Researcher: The target is a polyketide cyclase from Micromonosporaceae, with the sequence: MTQVDRQKNHERAIRRMTEAFNSGEVDIVDELVEDTDDVEKTPMPGTSRDRLGLKLKIQHLRSAFPDGKFSIEEITSDGDTVTFRWKLEGTQRGRFLGKQASNRKVSFTGQDVVTFRDGKMVEHRSLDNKGGMLRSRFD

The starting minibinder is: MTEEEQTEKGIKAVEELMKKLRKKYPDADDSDLAGRAIQILVKSGKYPLEVIFNLIDFAYELIEERQ

Co-folded model of the target and the binder:
């Protein structure tokens, strides 16, 4: 398999993760992410660094933003690393990160980096401090 | 047991687990220890998902208050 073919598969995996967020179907995480203790390098406070923590993050976000839509605005591959810029739009209908439901619309962006090995995600990192959601959520 | 009572029980469990986990992972910060504690509670099957979310939010508040 060529590097271009591997990179296409990596980018497809990132888009499938976006679909998992938008649908709430977290079981796909088990297919896409390596079952290690330390895949998530920038975990949200109170979540674990493994696949379970990622699943809980998705489910928690869906609970807080039930109309939330996560989209990829830009995606770039370099070797086995994918960098992507994303946008999340929705209404905060539930408590999240210590904040009571505001019932306000949010629109925020962030940039993440994922490293692949043997077709699975082995490292995920948000380049924004604690995810862009905190910084861009407030005027 | 009400969701509120389950949450209070879970908060105590998180705090107790974090104390034990600090001995095992002396270099981990409180955020990491809370995440590990909550992972244990999720795997135990004793708490519904909405209670788990309350525990995550509690851990976040606790960690932010100490900063």
């Amino acid at each position: 398999m060529t590097q271009v073919d591997r990179q296409k598969n990596h980018e497809r995996a990132i888009r499938r993760m976006t679909e998992a967020f938008n649908s709430g179907e977290v079981d796909i995480v088990d297919e896409l992410v390596e079952d290690t203790d330390d895949v998530e390098k920038t975990p949200m406070p109170g979540t674990s660094r493994d696949r379970l923590g990622l699943k809980l993050k998705i489910q928690h976000l869906r609970s807080a933003f039930p109309d939330g839509k996560f989209s990829i605005e830009e995606i770039t591959s370099d070797g086995d690393t994918v960098t992507f810029r994303w946008k999340l739009e929705g209404t905060q209908r539930g408590r999240f990160l210590g904040k009571q439901a505001s019932n306000r619309k949010v629109s925020f962006t962030g940039q993440d980096v994922v490293t692949f090995r043997d077709g699975k995600m082995v490292e995920h990192r948000s380049l924004d401090n604690k995810g862009g959601m905190l910084r861009s959520r407030f005027d | 047991m009400t969701e509120e009572e389950q949450t209070e029980k879970g908060i105590k469990a998180v705090e107790e687990l974090m104390k034990k986990l600090r001995k095992k992972y002396p270099d981990a910060d409180d955020s990491d220890l809370a995440g590990r504690a909550i992972q244990i509670l999720v795997k135990s099957g004793k708490y519904p998902l909405e209670v788990i979310f309350n525990l995550i939010d509690f851990a976040y508040e606790l960690i932010e208050e100490r900063q």

Modeller: Every structure and every effect on binding here is computed rather than measured.

Researcher: The starting design is our template for the first round. What is the expected affinity change for I56->T, in the binder's third helix?

Modeller: A decrease. Isoleucine rests against the target's T47 and H60. Threonine trades that packing for a hydrogen bond to H60, while binder D57 gains contact with target G98. These gains apparently do not repay the lost nonpolar surface, and the template stays as it is.

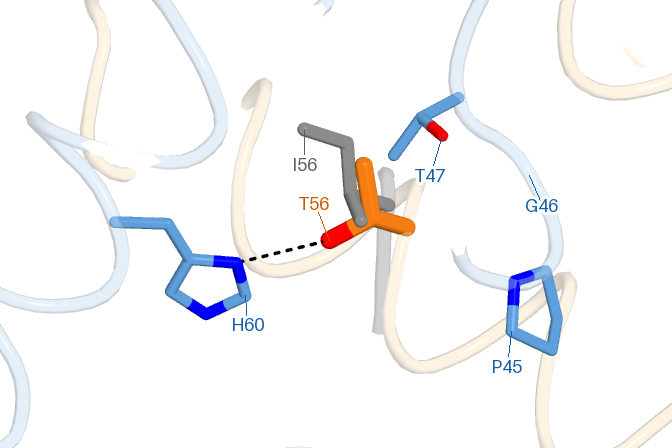
I56->T with target P45, G46, T47 and H60, showing the old side chain in gray, the new one in orange and target residues in blue. Throughout, dashed lines are the polar contacts of just the one model drawn; the discussion ignores those that don't recur across predictions.

Researcher: With G35->N, in the second helix, would the binder be predicted to hold the target more firmly?

Modeller: No, less firmly. Glycine only grazes the target's G46 to S48 loop, whereas asparagine presses against G46 and T47 and hydrogen-bonds to their backbone. However, binder Q39 loses its bond to target D50, and both Q39 and binder K43 leave target L52. The added bulk may disturb its neighbours' fit.

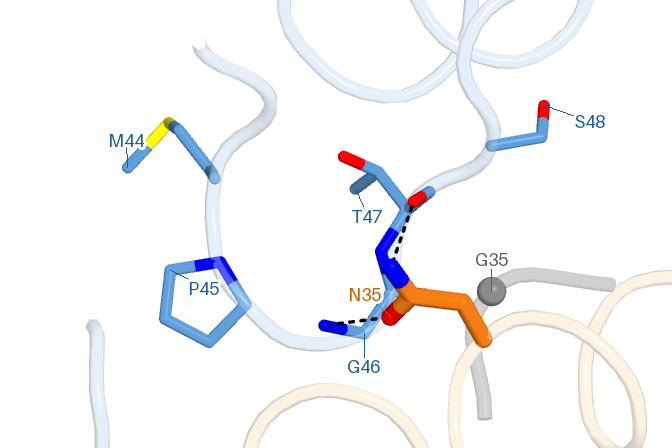
G35->N beside target residues M44 to S48.

Researcher: Would F53->N, in the third helix, cost the binder its grip?

Modeller: Yes, its predicted grip loosens greatly. The phenylalanine ring lies across Q59, H60 and S63 on a target helix. With asparagine, no reliable bound arrangement emerges, suggesting that a small amide cannot replace that broad surface.

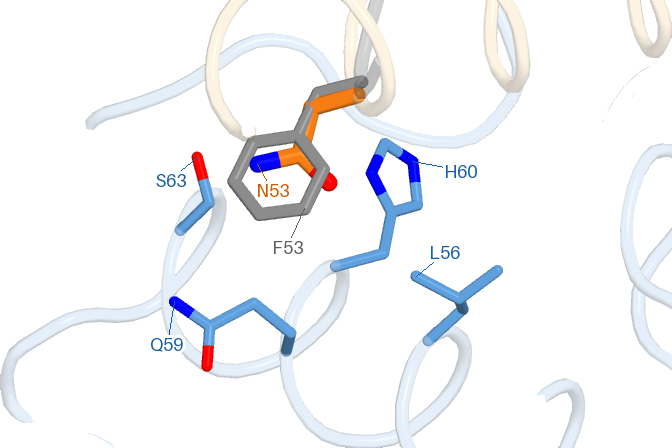
F53->N with target L56, Q59, H60 and S63.

Researcher: How is affinity expected to change with A34->S, in the second helix?

Modeller: It increases. Alanine hardly reaches target G46, but serine hydrogen-bonds to its backbone, and binder S31 now meets target P45. A small hydroxyl seems able to satisfy the loop's backbone without crowding it. The substitution joins the template.

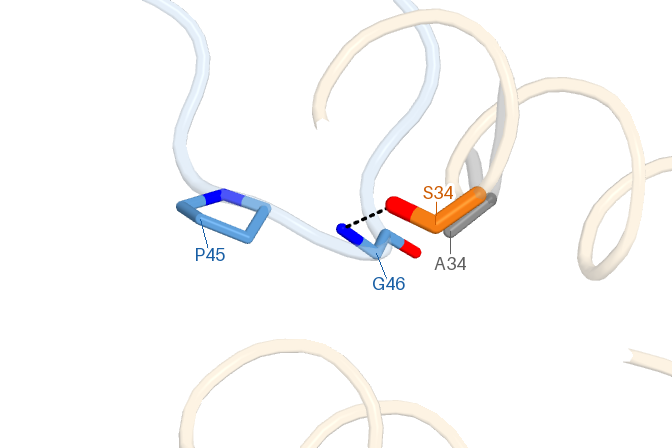
A34->S beside target P45 and G46.

Researcher: Would I56->V make this new template hold on more firmly?

Modeller: No, less firmly, by prediction. Valine keeps target H60 but touches G46 in place of T47. New links from binder D57 to target R95 and binder Y60 to target R135 do not rescue it. Valine and threonine are both smaller than isoleucine, so reach probably matters here.

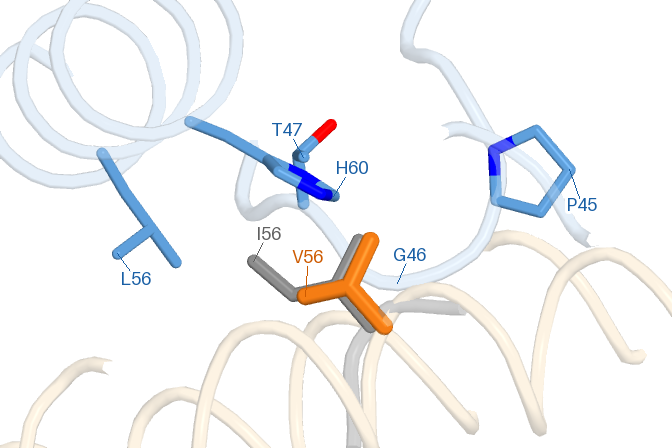
I56->V with target P45, G46, T47, L56 and H60.

Researcher: If I52->E were made in the third helix, would the binder lose grip?

Modeller: Yes, the modelled grip loosens sharply. Isoleucine only brushes target L56, yet the glutamate variant cannot be placed on the target with confidence. A charge beside that leucine may be costly to bury, or may unsettle the binder's own packing.

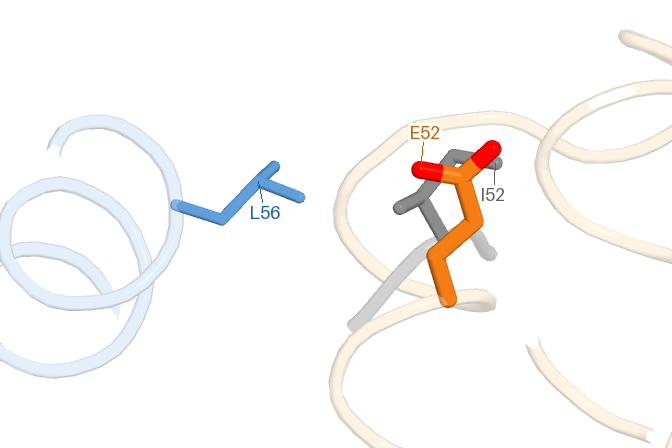
I52->E beside target L56.

Researcher: What affinity change is expected for Q39->N, in the second helix?

Modeller: None to speak of. The shorter amide keeps the hydrogen bond to target D50 and adds one to S48, but no longer reaches target L52. The exchange looks even, and the template keeps glutamine.

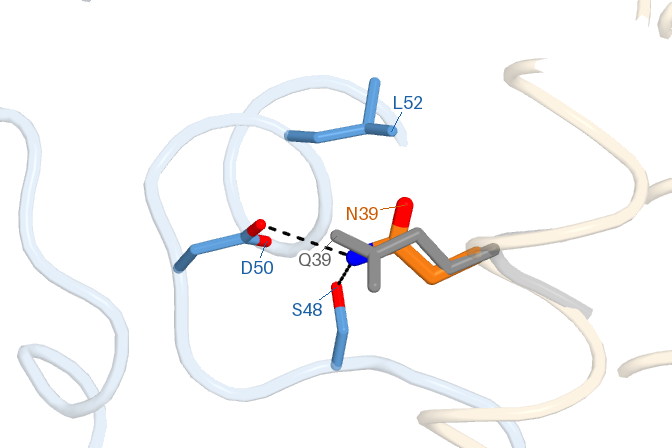
Q39->N with target S48, D50 and L52.

Researcher: Would the neighbouring substitution I38->Q give a firmer hold?

Modeller: No, the predicted hold is far weaker. Isoleucine sits against target G46, which glutamine scarcely touches. Binder S31 also loses target P45, although D57 gains target L97. Glycine leaves its backbone exposed, and a nonpolar side chain probably covers it better than a flexible amide.

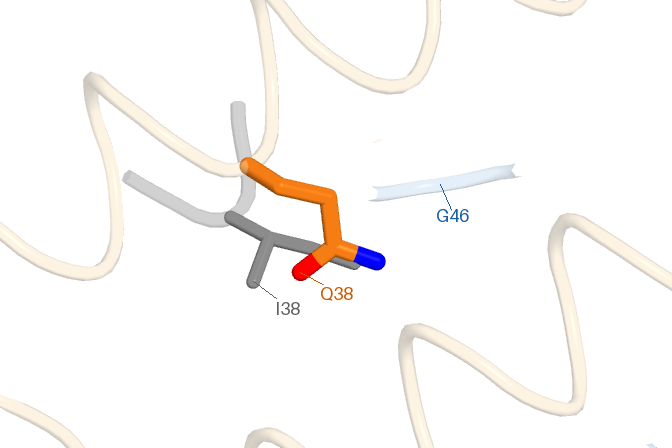
I38->Q beside target G46.

Researcher: Would the binder lose grip with D57->E, in the third helix?

Modeller: No, its predicted grip tightens. Aspartate touches target F96 and hydrogen-bonds to the L97 backbone. Glutamate keeps both, forms a salt bridge with target R95, bonds to H60 and the G98 backbone, and lies against H60, R95 and L97. One extra methylene seems to bring the acid within reach of these partners. Elsewhere, binder Y60 replaces E61 against target G98, and binder S31 leaves target P45. The template takes E57.

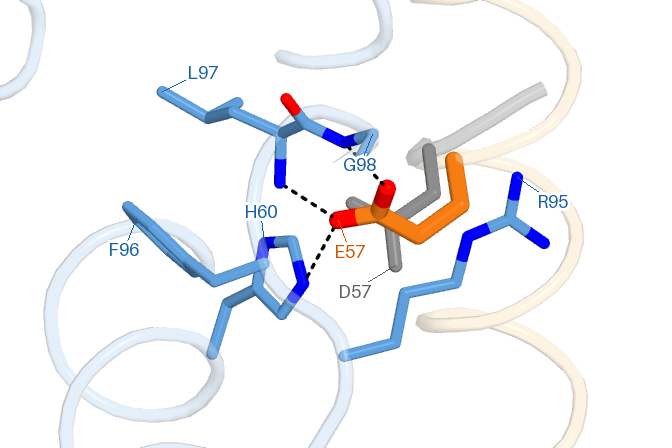
D57->E with target H60 and R95 to G98.

Researcher: What is the expected affinity change for I38->V on this template?

Modeller: A large decrease. Valine still meets target G46, so the local contact does not explain it. Binder Q39, V42 and I56 lose their packing against target L52, L56 and H60 respectively, while binder A59 gains target P45. That may reflect a poorer overall seating.

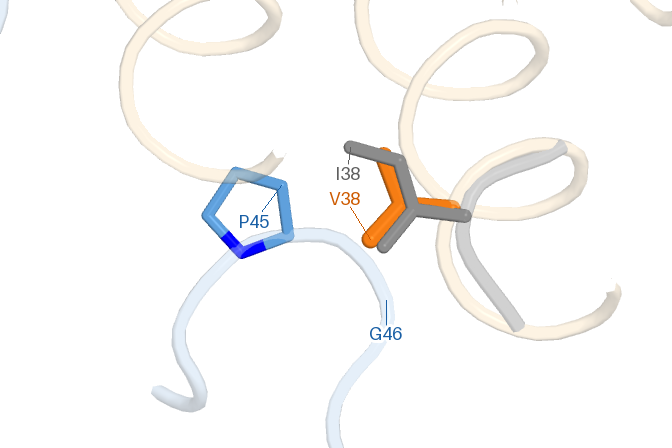
I38->V near target P45 and G46, with the old binder laid onto the new pose.

Researcher: With L49->Q, in the third helix, would the binder hold more firmly?

Modeller: No, about as firmly as before, in the prediction. Leucine skims target L56 and Q59, while glutamine rests on Q59 and hydrogen-bonds to it. Water may satisfy those amides equally well. Leucine stays.

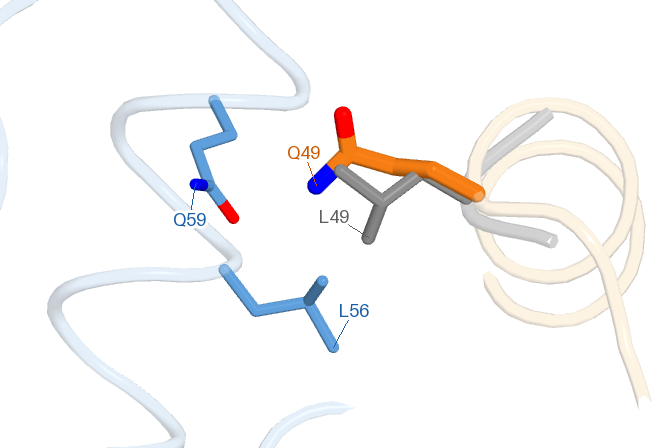
L49->Q with target L56 and Q59.

Researcher: If I56->H were made, would the grip loosen?

Modeller: Yes, it is predicted to loosen greatly. Isoleucine leans on target H60, and histidine leaves no trustworthy bound structure. Together with threonine and valine, this suggests a site needing both isoleucine's shape and its nonpolar character.

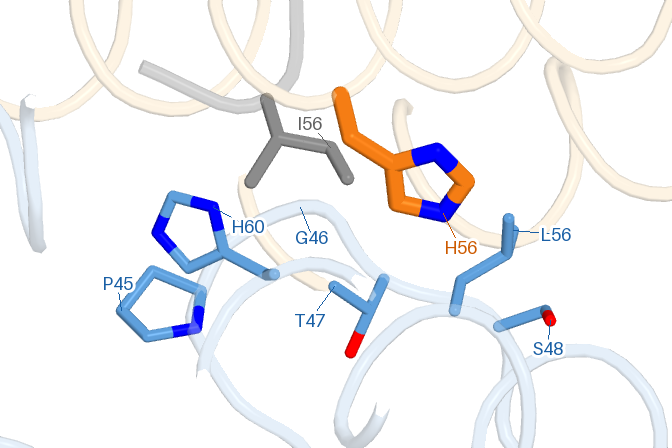
I56->H with target P45 to S48, L56 and H60.

Researcher: What does V42->M, in the second helix, do to expected affinity?

Modeller: It lowers it greatly. Valine nestles against target L52 and L56. With methionine the binder shifts, leaving that side chain only grazing target G46 and T47. Binder Q39 and I56 find new contacts, but D32 loses its salt bridge to target R49 and S34 its bond to target G46. Methionine is probably too long for the site.

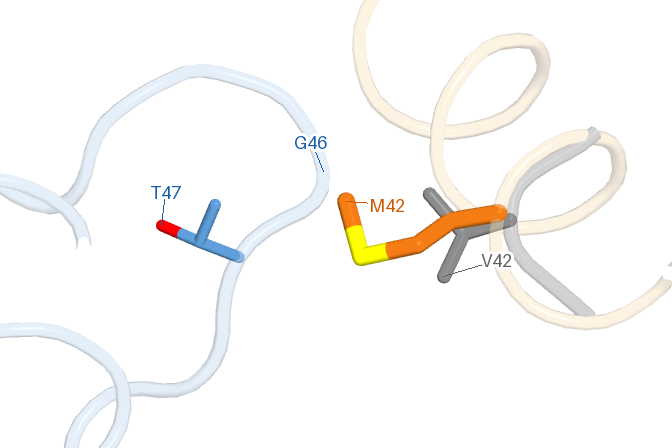
V42->M near target G46 and T47, with the old binder laid onto the new pose.

Researcher: Would V42->A hold the target more firmly?

Modeller: No, the modelled hold is weaker. Alanine loses target L52 and barely reaches L56. With both a longer and a shorter side chain faring worse, valine appears well sized for this leucine pair, and it stays.

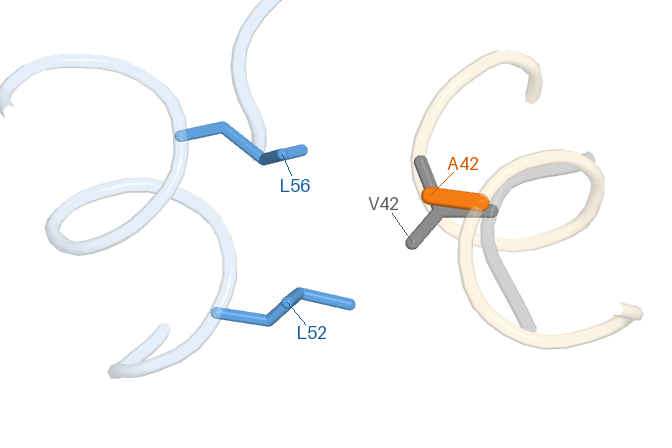
V42->A with target L52 and L56.

Researcher: Would S31->T, in the second helix, loosen the grip?

Modeller: No, the computed grip tightens. Serine hovers at the edge of the target's P43 to G46 stretch, whereas threonine settles against P43, M44 and P45. Binder A59 also gains target P45. The added methyl plausibly suits these nonpolar loop residues, and T31 enters the template.

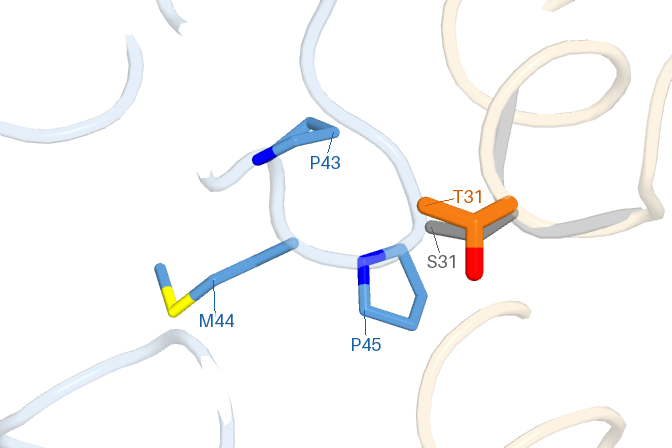
S31->T with target P43, M44 and P45.

Researcher: What affinity change is expected for E50->Q, in the third helix?

Modeller: Essentially none. Neither residue makes a lasting contact with the target, so this charge seems to matter little to the interface. The template keeps glutamate.

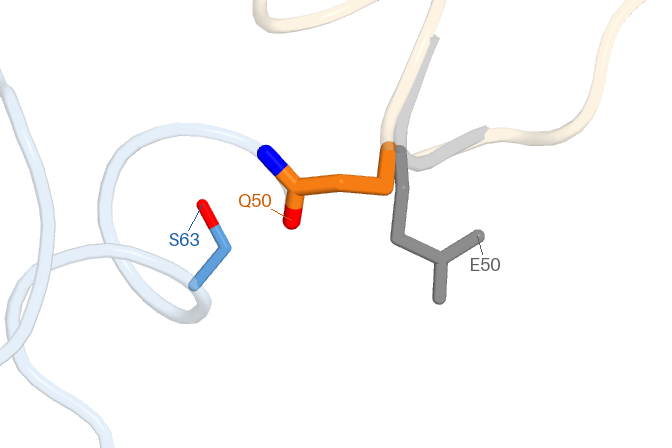
E50->Q with target S63.

Researcher: Would R36->M, in the second helix, give a firmer hold?

Modeller: No, the predicted hold is much the same. Neither side chain steadily engages the target. Binder Q39 gains a hydrogen bond to target S48, and binder I56 replaces V42 against target L56, with no evident net benefit. Arginine stays.

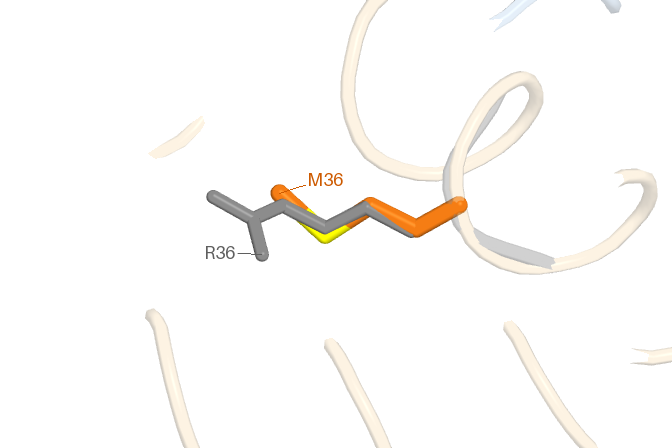
R36->M, with no target residue near enough to be drawn.

Researcher: If I38->V were made on the present template, would it lose grip?

Modeller: No, its predicted grip stays about the same in this round. Both residues rest on target G46. The template differs from that of the earlier valine round only by T31, which may steady the binder enough to tolerate valine, though the contacts do not establish this. Isoleucine stays.

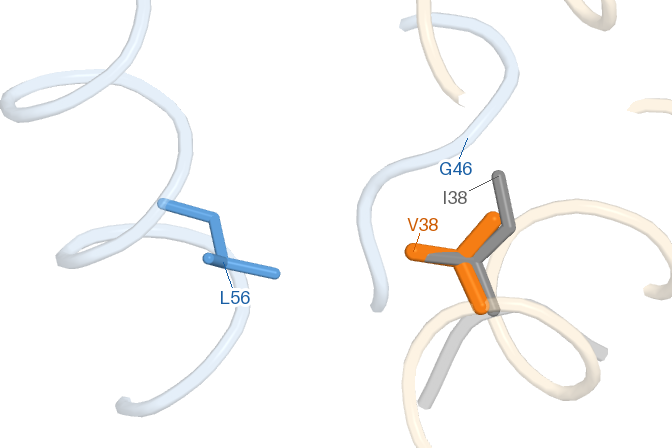
I38->V with target G46 and L56.

Researcher: Which design comes out best overall?

Modeller: The one carrying S31->T/A34->S/D57->E, which has a confidently modelled interface and is predicted to bind far better than the start: MTEEEQTEKGIKAVEELMKKLRKKYPDADDTDLSGRAIQILVKSGKYPLEVIFNLIEFAYELIEERQ

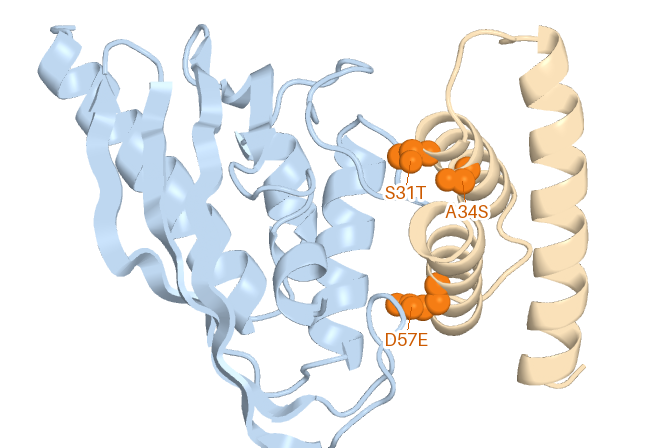
The whole final complex, with the target in pale blue, the binder in pale orange and the side chains of S31->T/A34->S/D57->E as orange spheres.

Researcher: What does this target want from a binder?

Modeller: The predictions favor closely sized side chains on two helices. On the binder's second helix, that means threonine at 31 against the target's P43 to P45, a small hydrogen-bond donor at 34 for the G46 backbone, and a branched nonpolar residue at 38, most dependably isoleucine. Position 39 takes either amide for target D50, and valine at 42 fits target L52 and L56.

On the third helix, they favor nonpolar isoleucines at 52 and 56, phenylalanine at 53 across the target's helix, and an acid at 57 long enough to join target H60 to the R95 to G98 loop.

They disfavor asparagine in place of glycine at binder position 35, resizing 42, shortening 56, and the polar replacements tried at 38, 52, 53 and 56. Positions 36, 49 and 50 look more tolerant. An added hydrogen bond appears to help only when the surrounding packing largely survives, and even then not always.